A binder to glutaredoxin, a small eukaryotic redox protein, has to cope with mixed chemistry. The site considered here is built mostly from loops and helices, with oily side chains, charged groups and backbone polar atoms close together. Covering the oily parts pays off only if the polar groups buried alongside them find new partners.

Target sequence: MALAKAKEIVASNPIVVFNKSYCPYCVAVKELLRKLGATYKVIELNTESDGSEIQASLKEWTGQHIVPNVFIGGKHIGGCDDN

Starting antibody Fv: VH: EVKLVESGGGLVKLGGSLKLSCAASGFTFDNYVMSWVRQTPEKRLELVAAISLDGSFTYYPDTVKGLFTISRDNAKNTLYLQMSRLKSEDTALYYCTRDKFALFPLGIFAYWGQGTSVTVSS VL: DIVLTQSTSSLSASLGDRVTITCRASQDEPGDLSWYQQRPDGTVKLLIYYDSTLASGVPSRFSGSGSGTDYSLTITNLEQEDIATYFCQQYSDYGPLTFGGGTKLEIK

Structure prediction before any mutation:
């Protein structure tokens, strides 16, 4: 259920950021996305009722548990050393 | 090849100030979050500062907040750490580090310099 | 804050041995775990990230495992160049990134 929900969100939006409101590095990601002017969807895991289950599903799916967890064009961004 | 070369360490008196530099090469400097990690004489590692791509966001643990200032000059590919009101607890080997991933940092320190030593004496 | 405890501060082994270095997190929700090698000359190298993913250029005789609070680094077929101190490191979503106290590996 949580994995299918995460995959649907990623498939439906050009850029998706799975986030927590008070995450220190999430401010840096918001700044970058603002500078890019891109349309993006933010999922605030700390305010979602199933946020912990979604985060666990992202670890299983992508290998990355920690936030910010970013998808661009349906592709997980967290294994790239360049842009 | 990625290279990080720290400088500016030395012997400094209690309450003094010191500015560390890290010269970076072999990568697009302004695409990466940069950090300073120190190793105490007890061999413990601590993150002491991190800075976003353009310098607009900085992070410090409470132990150095208000005392250390991280900055970067992207035109010169150089990272800095300004240290003030130095205490004996600040004696350490200071490493410049780069995060593994461009743009979206995860606190994974893929590249480290050789370190620059800071000794705070009474 | 998450405290990482490496219960063994020093470890002696023979060339060719299999060694396991442990790291225990103080809470069940650490971030992803990384392992670093610090050589005697002070140079530091990333070995493992995302708990078990081998960093580029690291020999396959290194491996990481674990989940929850209990993690380990395993080195097989121990070589002279593996003399080093090994640190675990975690990143939590909320803040302080922390390191374990280190485990010094010596060859007998």
């Amino acid at each position: 259920m949580a994995l299918a929900k995460a995959k649907e969100i990623v498939a439906s939006n050009p850029i998706v950021v799975f986030n927590k409101s008070y995450c220190p590095y999430c401010v840096a990601v918001k700044e970058l996305l603002r500078k890019l002017g891109a349309t993006y969807k933010v999922i605030e895991l700390n305010t979602e009722s199933d946020g912990s289950e979604i985060q666990a599903s992202l670890k299983e799916w992508t290998g990355q548990h920690i936030v910010p967890n970013v998808f661009i064009g349906g592709k997980h961004i967290g294994g790239c050393d360049d842009n | 090849e990625v290279k990080l070369v720290e400088s500016g360490g030395g012997l400094v008196k209690l309450g003094g100030s010191l500015k560390l530099s890290c010269a970076a090469s072999g990568f697009t400097f302004d695409n990466y979050v940069m950090s300073w990690v120190r190793q105490t004489p007890e061999k413990r590692l601590e993150l002491v500062a991190a800075i976003s791509l353009d310098g607009s966001f900085t992070y410090y643990p409470d132990t150095v907040k208000g005392l250390f200032t991280i900055s970067r000059d992207n035109a010169k590919n150089t990272l800095y750490l300004q240290m003030s009101r130095l205490k004996s607890e600040d004696t350490a080997l200071y490493y410049c580090t780069r995060d593994k991933f461009a743009l979206f940092p995860l606190g994974i320190f893929a590249y480290w310099g050789q370190g620059t030593s800071v000794t705070v004496s009474s | 804050d998450i405290v990482l405890t490496q219960s063994t501060s020093s470890l002696s082994a023979s060339l060719g041995d299999r060694v396991t270095i442990t790291c225990r997190a103080s809470q069940d929700e650490p971030g992803d775990l990384s392992w670093y090698q610090q050589r005697p000359d002070g140079t530091v190298k990333l070995l493992i990230y995302y708990d078990s993913t081998l960093a580029s250029g690291v020999p396959s005789r290194f491996s990481g495992s674990g989940s929850g609070t209990d993690y380990s680094l395993t080195i097989t077929n121990l070589e002279q160049e593996d003399i080093a101190t090994y640190f675990c490191q975690q990143y939590s979503d909320y803040g302080p990134l922390t390191f374990g106290g280190g485990t010094k590996l010596e060859i007998k």

HC and LC denote the binder's heavy and light chains, each numbered sequentially. Every structure and outcome here is computed; none of these binders has been made or assayed. Each variant is compared with the baseline, the best design up to that point. The starting design has no reliable modelled position on the target.

## Variant 1: three aromatics

HC phenylalanine 57 to histidine, LC tyrosine 50 to leucine and LC tyrosine 91 to phenylalanine together give a poorer predicted binder. The swaps alter rings in CDR-H2, CDR-L2 and CDR-L3, but docking remains uncertain and none can be singled out.

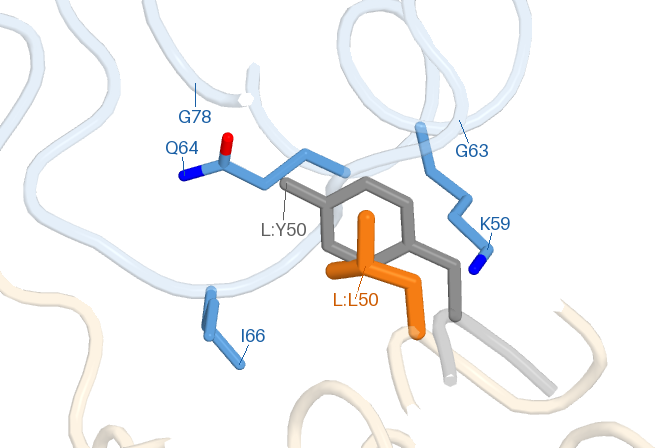
LC tyrosine 50 to leucine near target Lys59, Gln64 and Ile66, with old side chains gray, new ones orange and target residues blue. Dashes in these pictures mark polar contacts in a single prediction; a bond that most other predictions lack is treated as absent in the text.

## Variant 2: HC 57

HC phenylalanine 57 to tyrosine leaves predicted affinity about the same. The ring gains a hydroxyl and is modelled against target Glu31, a contact that brings no evident advantage. The baseline keeps phenylalanine.

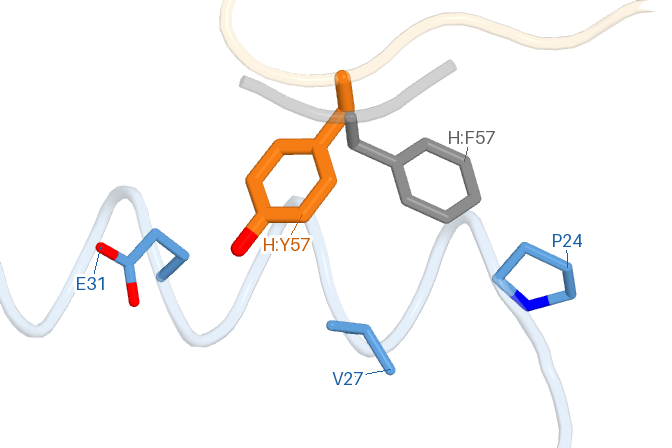
HC phenylalanine 57 to tyrosine, with target Pro24, Val27 and Glu31.

## Variant 3: HC 101, LC 29 and 91

Combining HC phenylalanine 101 to serine, LC glutamate 29 to valine and LC tyrosine 91 to phenylalanine is expected to hurt. CDR-H3 loses a ring, CDR-L1 a charge and CDR-L3 a hydroxyl, with no trustworthy interface to show which matters.

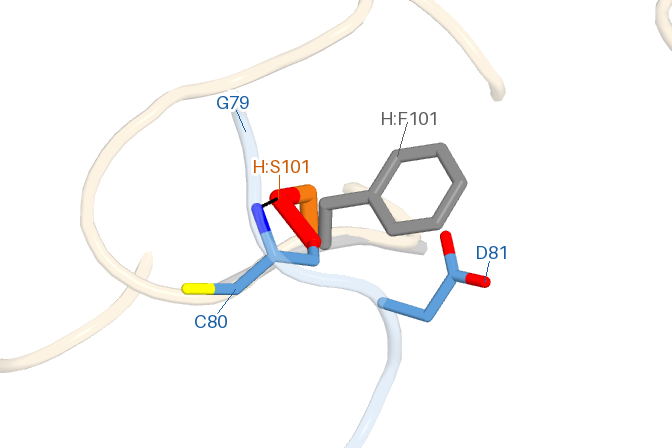
HC phenylalanine 101 to serine near target Gly79, Cys80 and Asp81, with the old binder laid onto the new pose.

## Variant 4: LC 91

LC tyrosine 91 to aspartate is disfavored by the calculation. A small anion replaces a broad aromatic surface, though neither design docks clearly enough for contacts to explain the result.

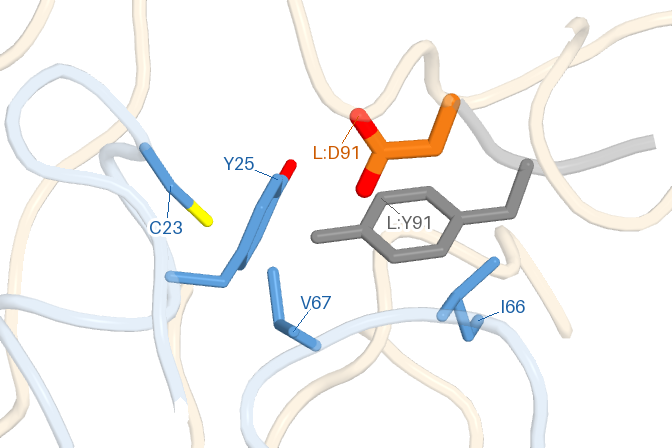
LC tyrosine 91 to aspartate, with target Tyr25, Ile66 and Val67.

## Variant 5: HC 101 and 107, LC 93

With HC phenylalanine 101 to tyrosine, HC glycine 107 to glutamate and LC aspartate 93 to serine, predicted affinity is lower. CDR-H3 becomes more polar and CDR-L3 loses a charge. Placement is still unresolved, so the cause is unknown.

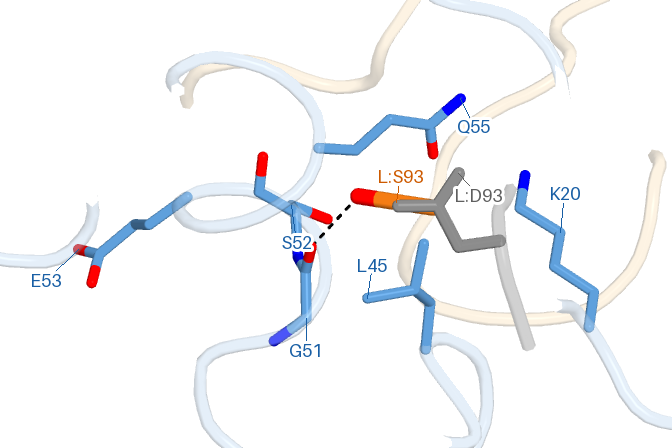
LC aspartate 93 to serine near target Lys20 and Gln55, with the old binder laid onto the new pose.

## Variant 6: HC 101, LC 31 and 50

HC phenylalanine 101 to histidine, LC glycine 31 to serine and LC tyrosine 50 to lysine make a poorer predicted binder. All three add polarity, but there are no dependable contacts to interpret.

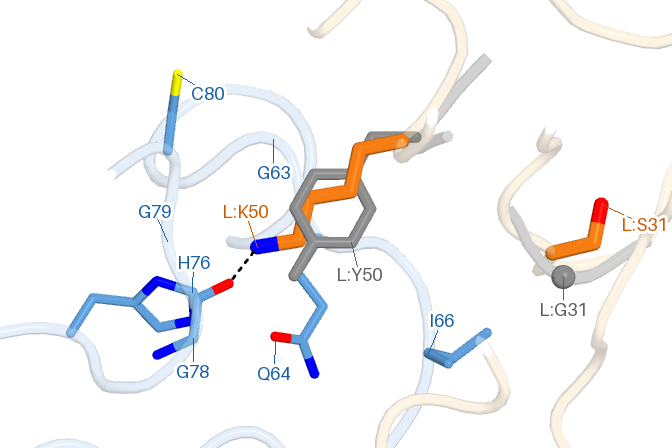
LC tyrosine 50 to lysine and glycine 31 to serine, with target Gln64, Ile66 and Gly78.

## Variant 7: HC 103

HC leucine 103 to tyrosine is expected to hurt. This CDR-H3 position may tolerate a bulkier, more polar side chain poorly, although the uncertain docking cannot confirm that. The starting design remains the baseline.

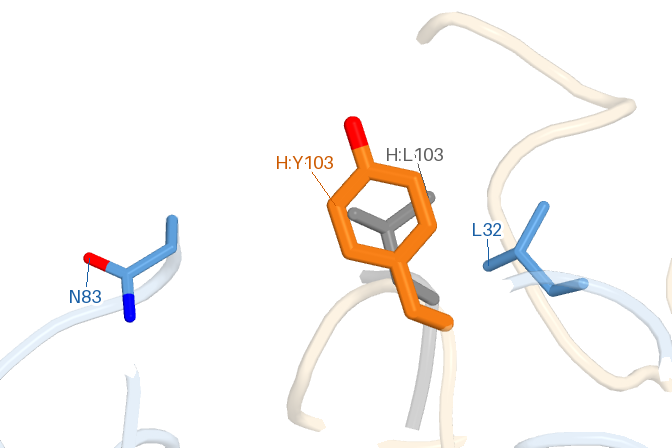
HC leucine 103 to tyrosine, with target Leu32 and Asn83.

## Variant 8: HC 105

For HC proline 105 to glutamine, predicted affinity is higher. The binder now has a credible placement, with the glutamine lying against target Tyr25. Removing proline frees a backbone angle and restores an amide hydrogen, which may let CDR-H3 settle onto the site. This becomes the baseline.

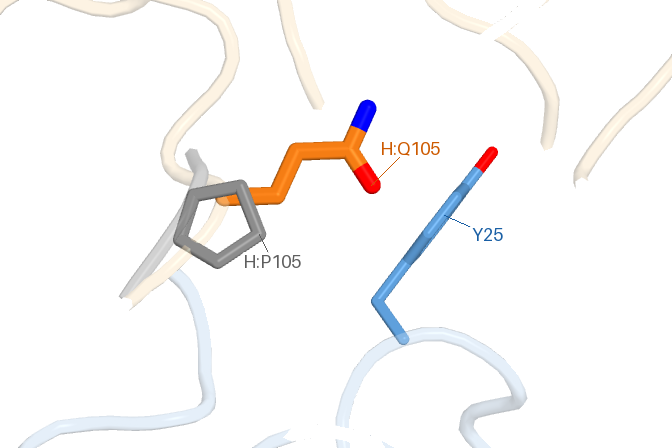
HC proline 105 to glutamine, with target Tyr25.

## Variant 9: LC 31

LC glycine 31 to phenylalanine is favored by the calculation and carried forward. The glycine only grazed target His65 and Ile66, whereas the phenylalanine's backbone hydrogen-bonds to His65. Neighboring LC Pro30 gains contact with target Gln55, while HC Leu106 leaves target Ile66. Since the new bond uses the backbone, the benefit may come from reshaping CDR-L1 more than from the ring itself.

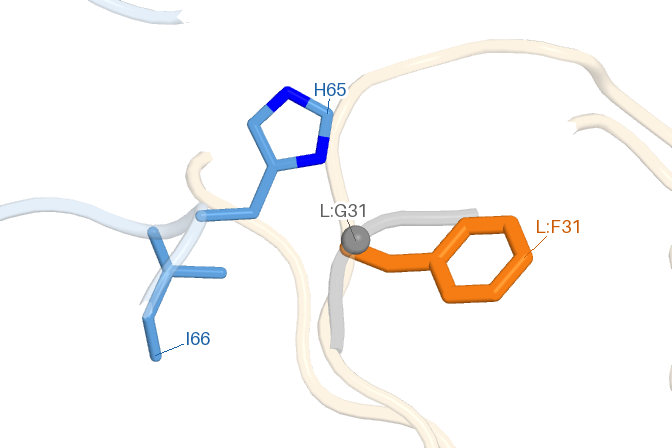
LC glycine 31 to phenylalanine, with target His65 and Ile66.

## Variant 10: HC 102

HC alanine 102 to proline makes little difference to predicted affinity. The alanine brushes target Ile77 and the proline holds no consistent contact, so little seems to be at stake. Alanine stays.

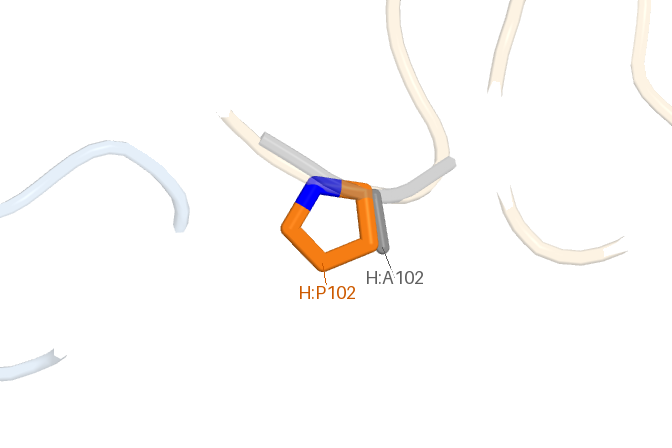
HC alanine 102 to proline, with no target residue close enough to be drawn.

## Variant 11: LC 94

LC tyrosine 94 to glycine yields a better predicted binder, the new baseline. The tyrosine rested on target Tyr22 and hydrogen-bonded to it; glycine merely skims target Cys23 and Pro24. Those contacts do not explain the gain. Perhaps a smaller, more flexible residue lets CDR-L3 fit with less strain.

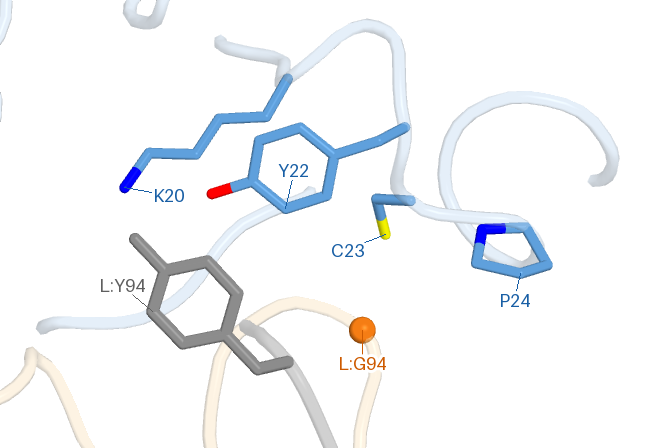
LC tyrosine 94 to glycine, with target Tyr22, Cys23 and Pro24.

## Variant 12: LC 49, 91 and 93

Together, LC tyrosine 49 to alanine, tyrosine 91 to aspartate and aspartate 93 to asparagine give much lower predicted affinity. The model no longer places the binder reliably. In the baseline, LC Tyr91 covers target Ile66, and framework LC Tyr49 makes no lasting contact. LC Asp93 forms a salt bridge with target Lys20 and hydrogen-bonds to target Gln55 and the Val67 backbone. Neutral asparagine cannot keep that charge pairing, but this variant cannot apportion the loss.

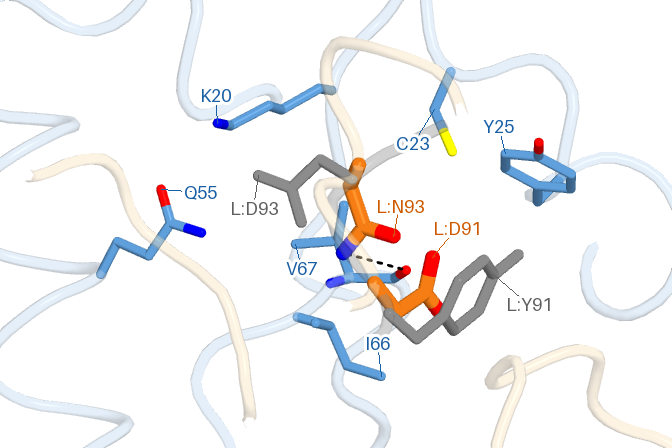
LC aspartate 93 to asparagine and tyrosine 91 to aspartate, with target Lys20, Gln55, Ile66 and Val67.

## Variant 13: HC 102

On the present baseline, HC alanine 102 to proline is expected neither to help nor to hurt. Both residues just reach target Ile77, consistent with a peripheral position. Alanine is retained.

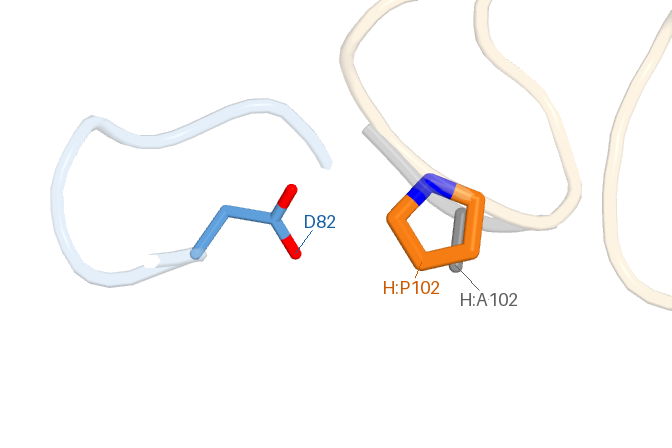
HC alanine 102 to proline, with target Asp82.

## Variant 14: LC 91

The calculation disfavors LC tyrosine 91 to aspartate on this baseline. Both side chains sit against target Ile66, but a carboxylate there probably sheds water without gaining a polar partner. A new salt bridge between HC Asp54 and target Lys35 does not compensate, and the swap is dropped.

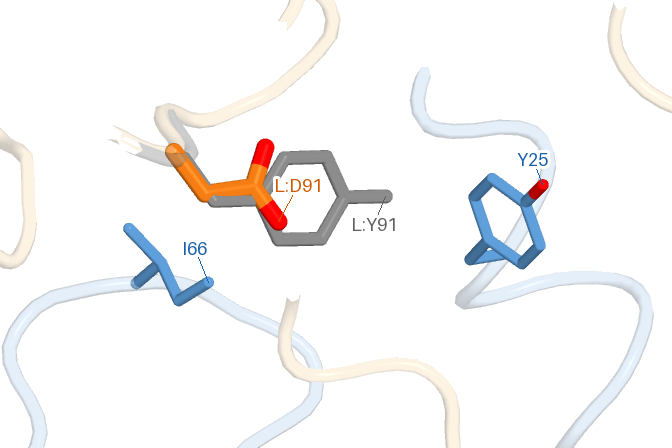
LC tyrosine 91 to aspartate, with target Tyr25 and Ile66.

## Variant 15: HC 54

HC aspartate 54 to serine produces a far poorer predicted binder. In CDR-H2, the aspartate only glances off target Leu32, and the serine off target Glu31 and Lys35. Such light contacts do not account for the loss. Attraction toward Lys35 or support for the loop's shape might, so aspartate stays on the strength of the prediction alone.

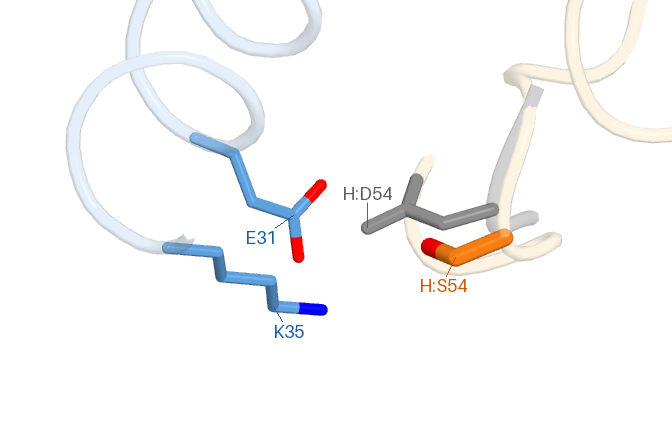
HC aspartate 54 to serine near target Glu31 and Lys35, with the old binder laid onto the new pose.

## Variant 16: LC 49

LC tyrosine 49 to alanine is expected to hurt greatly. Neither residue steadily touches the target, yet LC Phe31 loses its hydrogen bond to target His65 and HC Phe104 leaves target Leu32, while HC Asp54 pairs with target Lys35. The framework ring, which is kept, probably props up the binding loops. This swap alone could account for much of variant 12's decline.

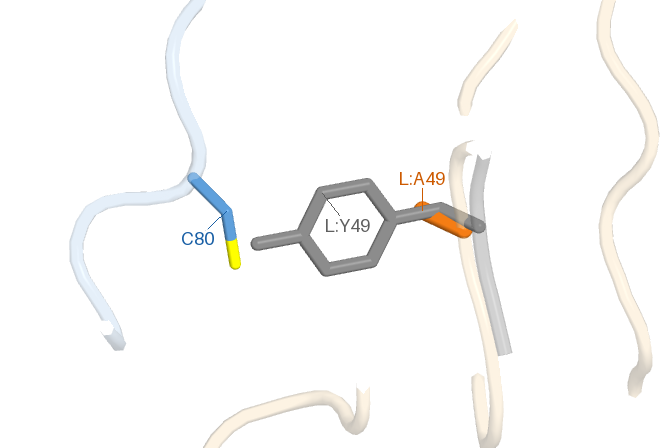
LC tyrosine 49 to alanine, with target Cys80.

## Variant 17: HC 33 and 57, LC 91

HC valine 33 to alanine, HC phenylalanine 57 to tyrosine and LC tyrosine 91 to isoleucine are jointly expected to help, and all are kept. In CDR-H1, HC 33 gives up a faint contact with target Tyr25. HC Tyr57 covers target Pro24, Tyr25 and Ala28 as phenylalanine did, and LC Ile91 keeps a nonpolar surface against target Ile66.

Elsewhere, the HC Gln105 backbone gains a hydrogen bond to target Tyr25, and LC Gly94 bonds backbone to backbone with target Val67. HC Phe104 loses target Leu32. The smaller side chains may allow closer seating, but no single swap can be credited.

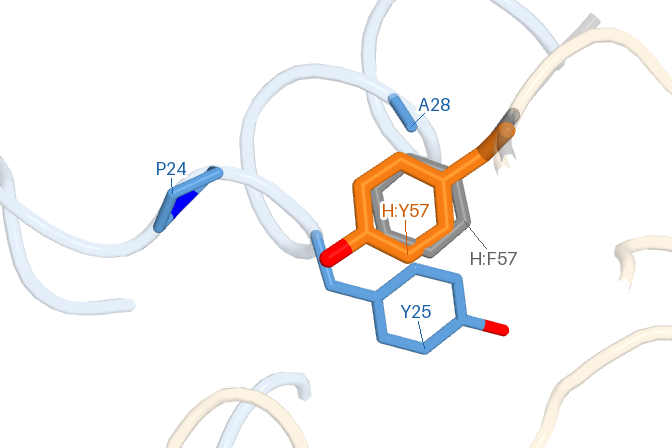
HC phenylalanine 57 to tyrosine, with target Pro24, Tyr25 and Ala28.

## What this target wants

Variant 17 is the best design overall, a far better predicted binder than the start, with a confidently modelled interface.

Final sequence: VH: EVKLVESGGGLVKLGGSLKLSCAASGFTFDNYAMSWVRQTPEKRLELVAAISLDGSYTYYPDTVKGLFTISRDNAKNTLYLQMSRLKSEDTALYYCTRDKFALFQLGIFAYWGQGTSVTVSS VL: DIVLTQSTSSLSASLGDRVTITCRASQDEPFDLSWYQQRPDGTVKLLIYYDSTLASGVPSRFSGSGSGTDYSLTITNLEQEDIATYFCQQISDGGPLTFGGGTKLEIK

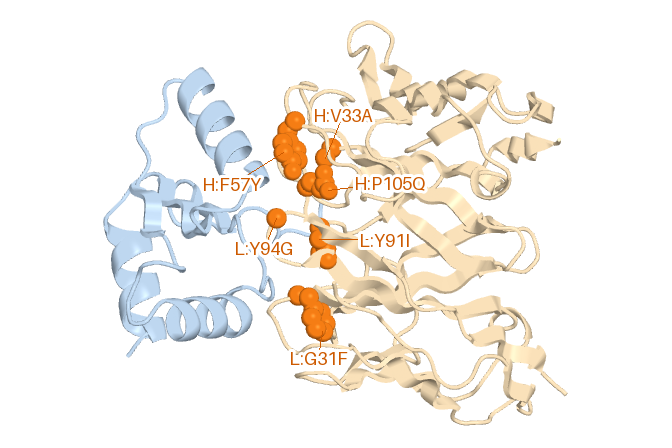
The final complex, with the target pale blue, the binder pale orange and side chains that differ from the start as orange spheres.

The predictions favor nonpolar cover for the target's oily patches. An aromatic ring at HC 57 meets target Pro24, Tyr25 and Ala28, and a hydrophobic residue at LC 91 meets target Ile66. In CDR-H3, Phe101 lies over target Gly78 to Cys80, Leu103 against target Ile77, and Phe104 against target Val29, Val70 and Ile77.

Around these patches, the model pairs charges: LC Asp93 with target Lys20, LC Asp32 and Asp51 with target Lys59, and HC Lys100 with target Asp81. LC Asp32 also hydrogen-bonds to the backbone of target His65 and Ile66, and LC Tyr50 to that of target Gly78. None of these positions was varied alone.

The clearest computed gains come from glutamine at HC 105, phenylalanine at LC 31 and glycine at LC 94, whose backbones finally bond to target Tyr25, His65 and Val67, respectively. The predictions argue against aspartate at LC 91 and tyrosine at HC 103. They also favor keeping LC Tyr49 and HC Asp54, which appear to matter far more than their direct contacts suggest.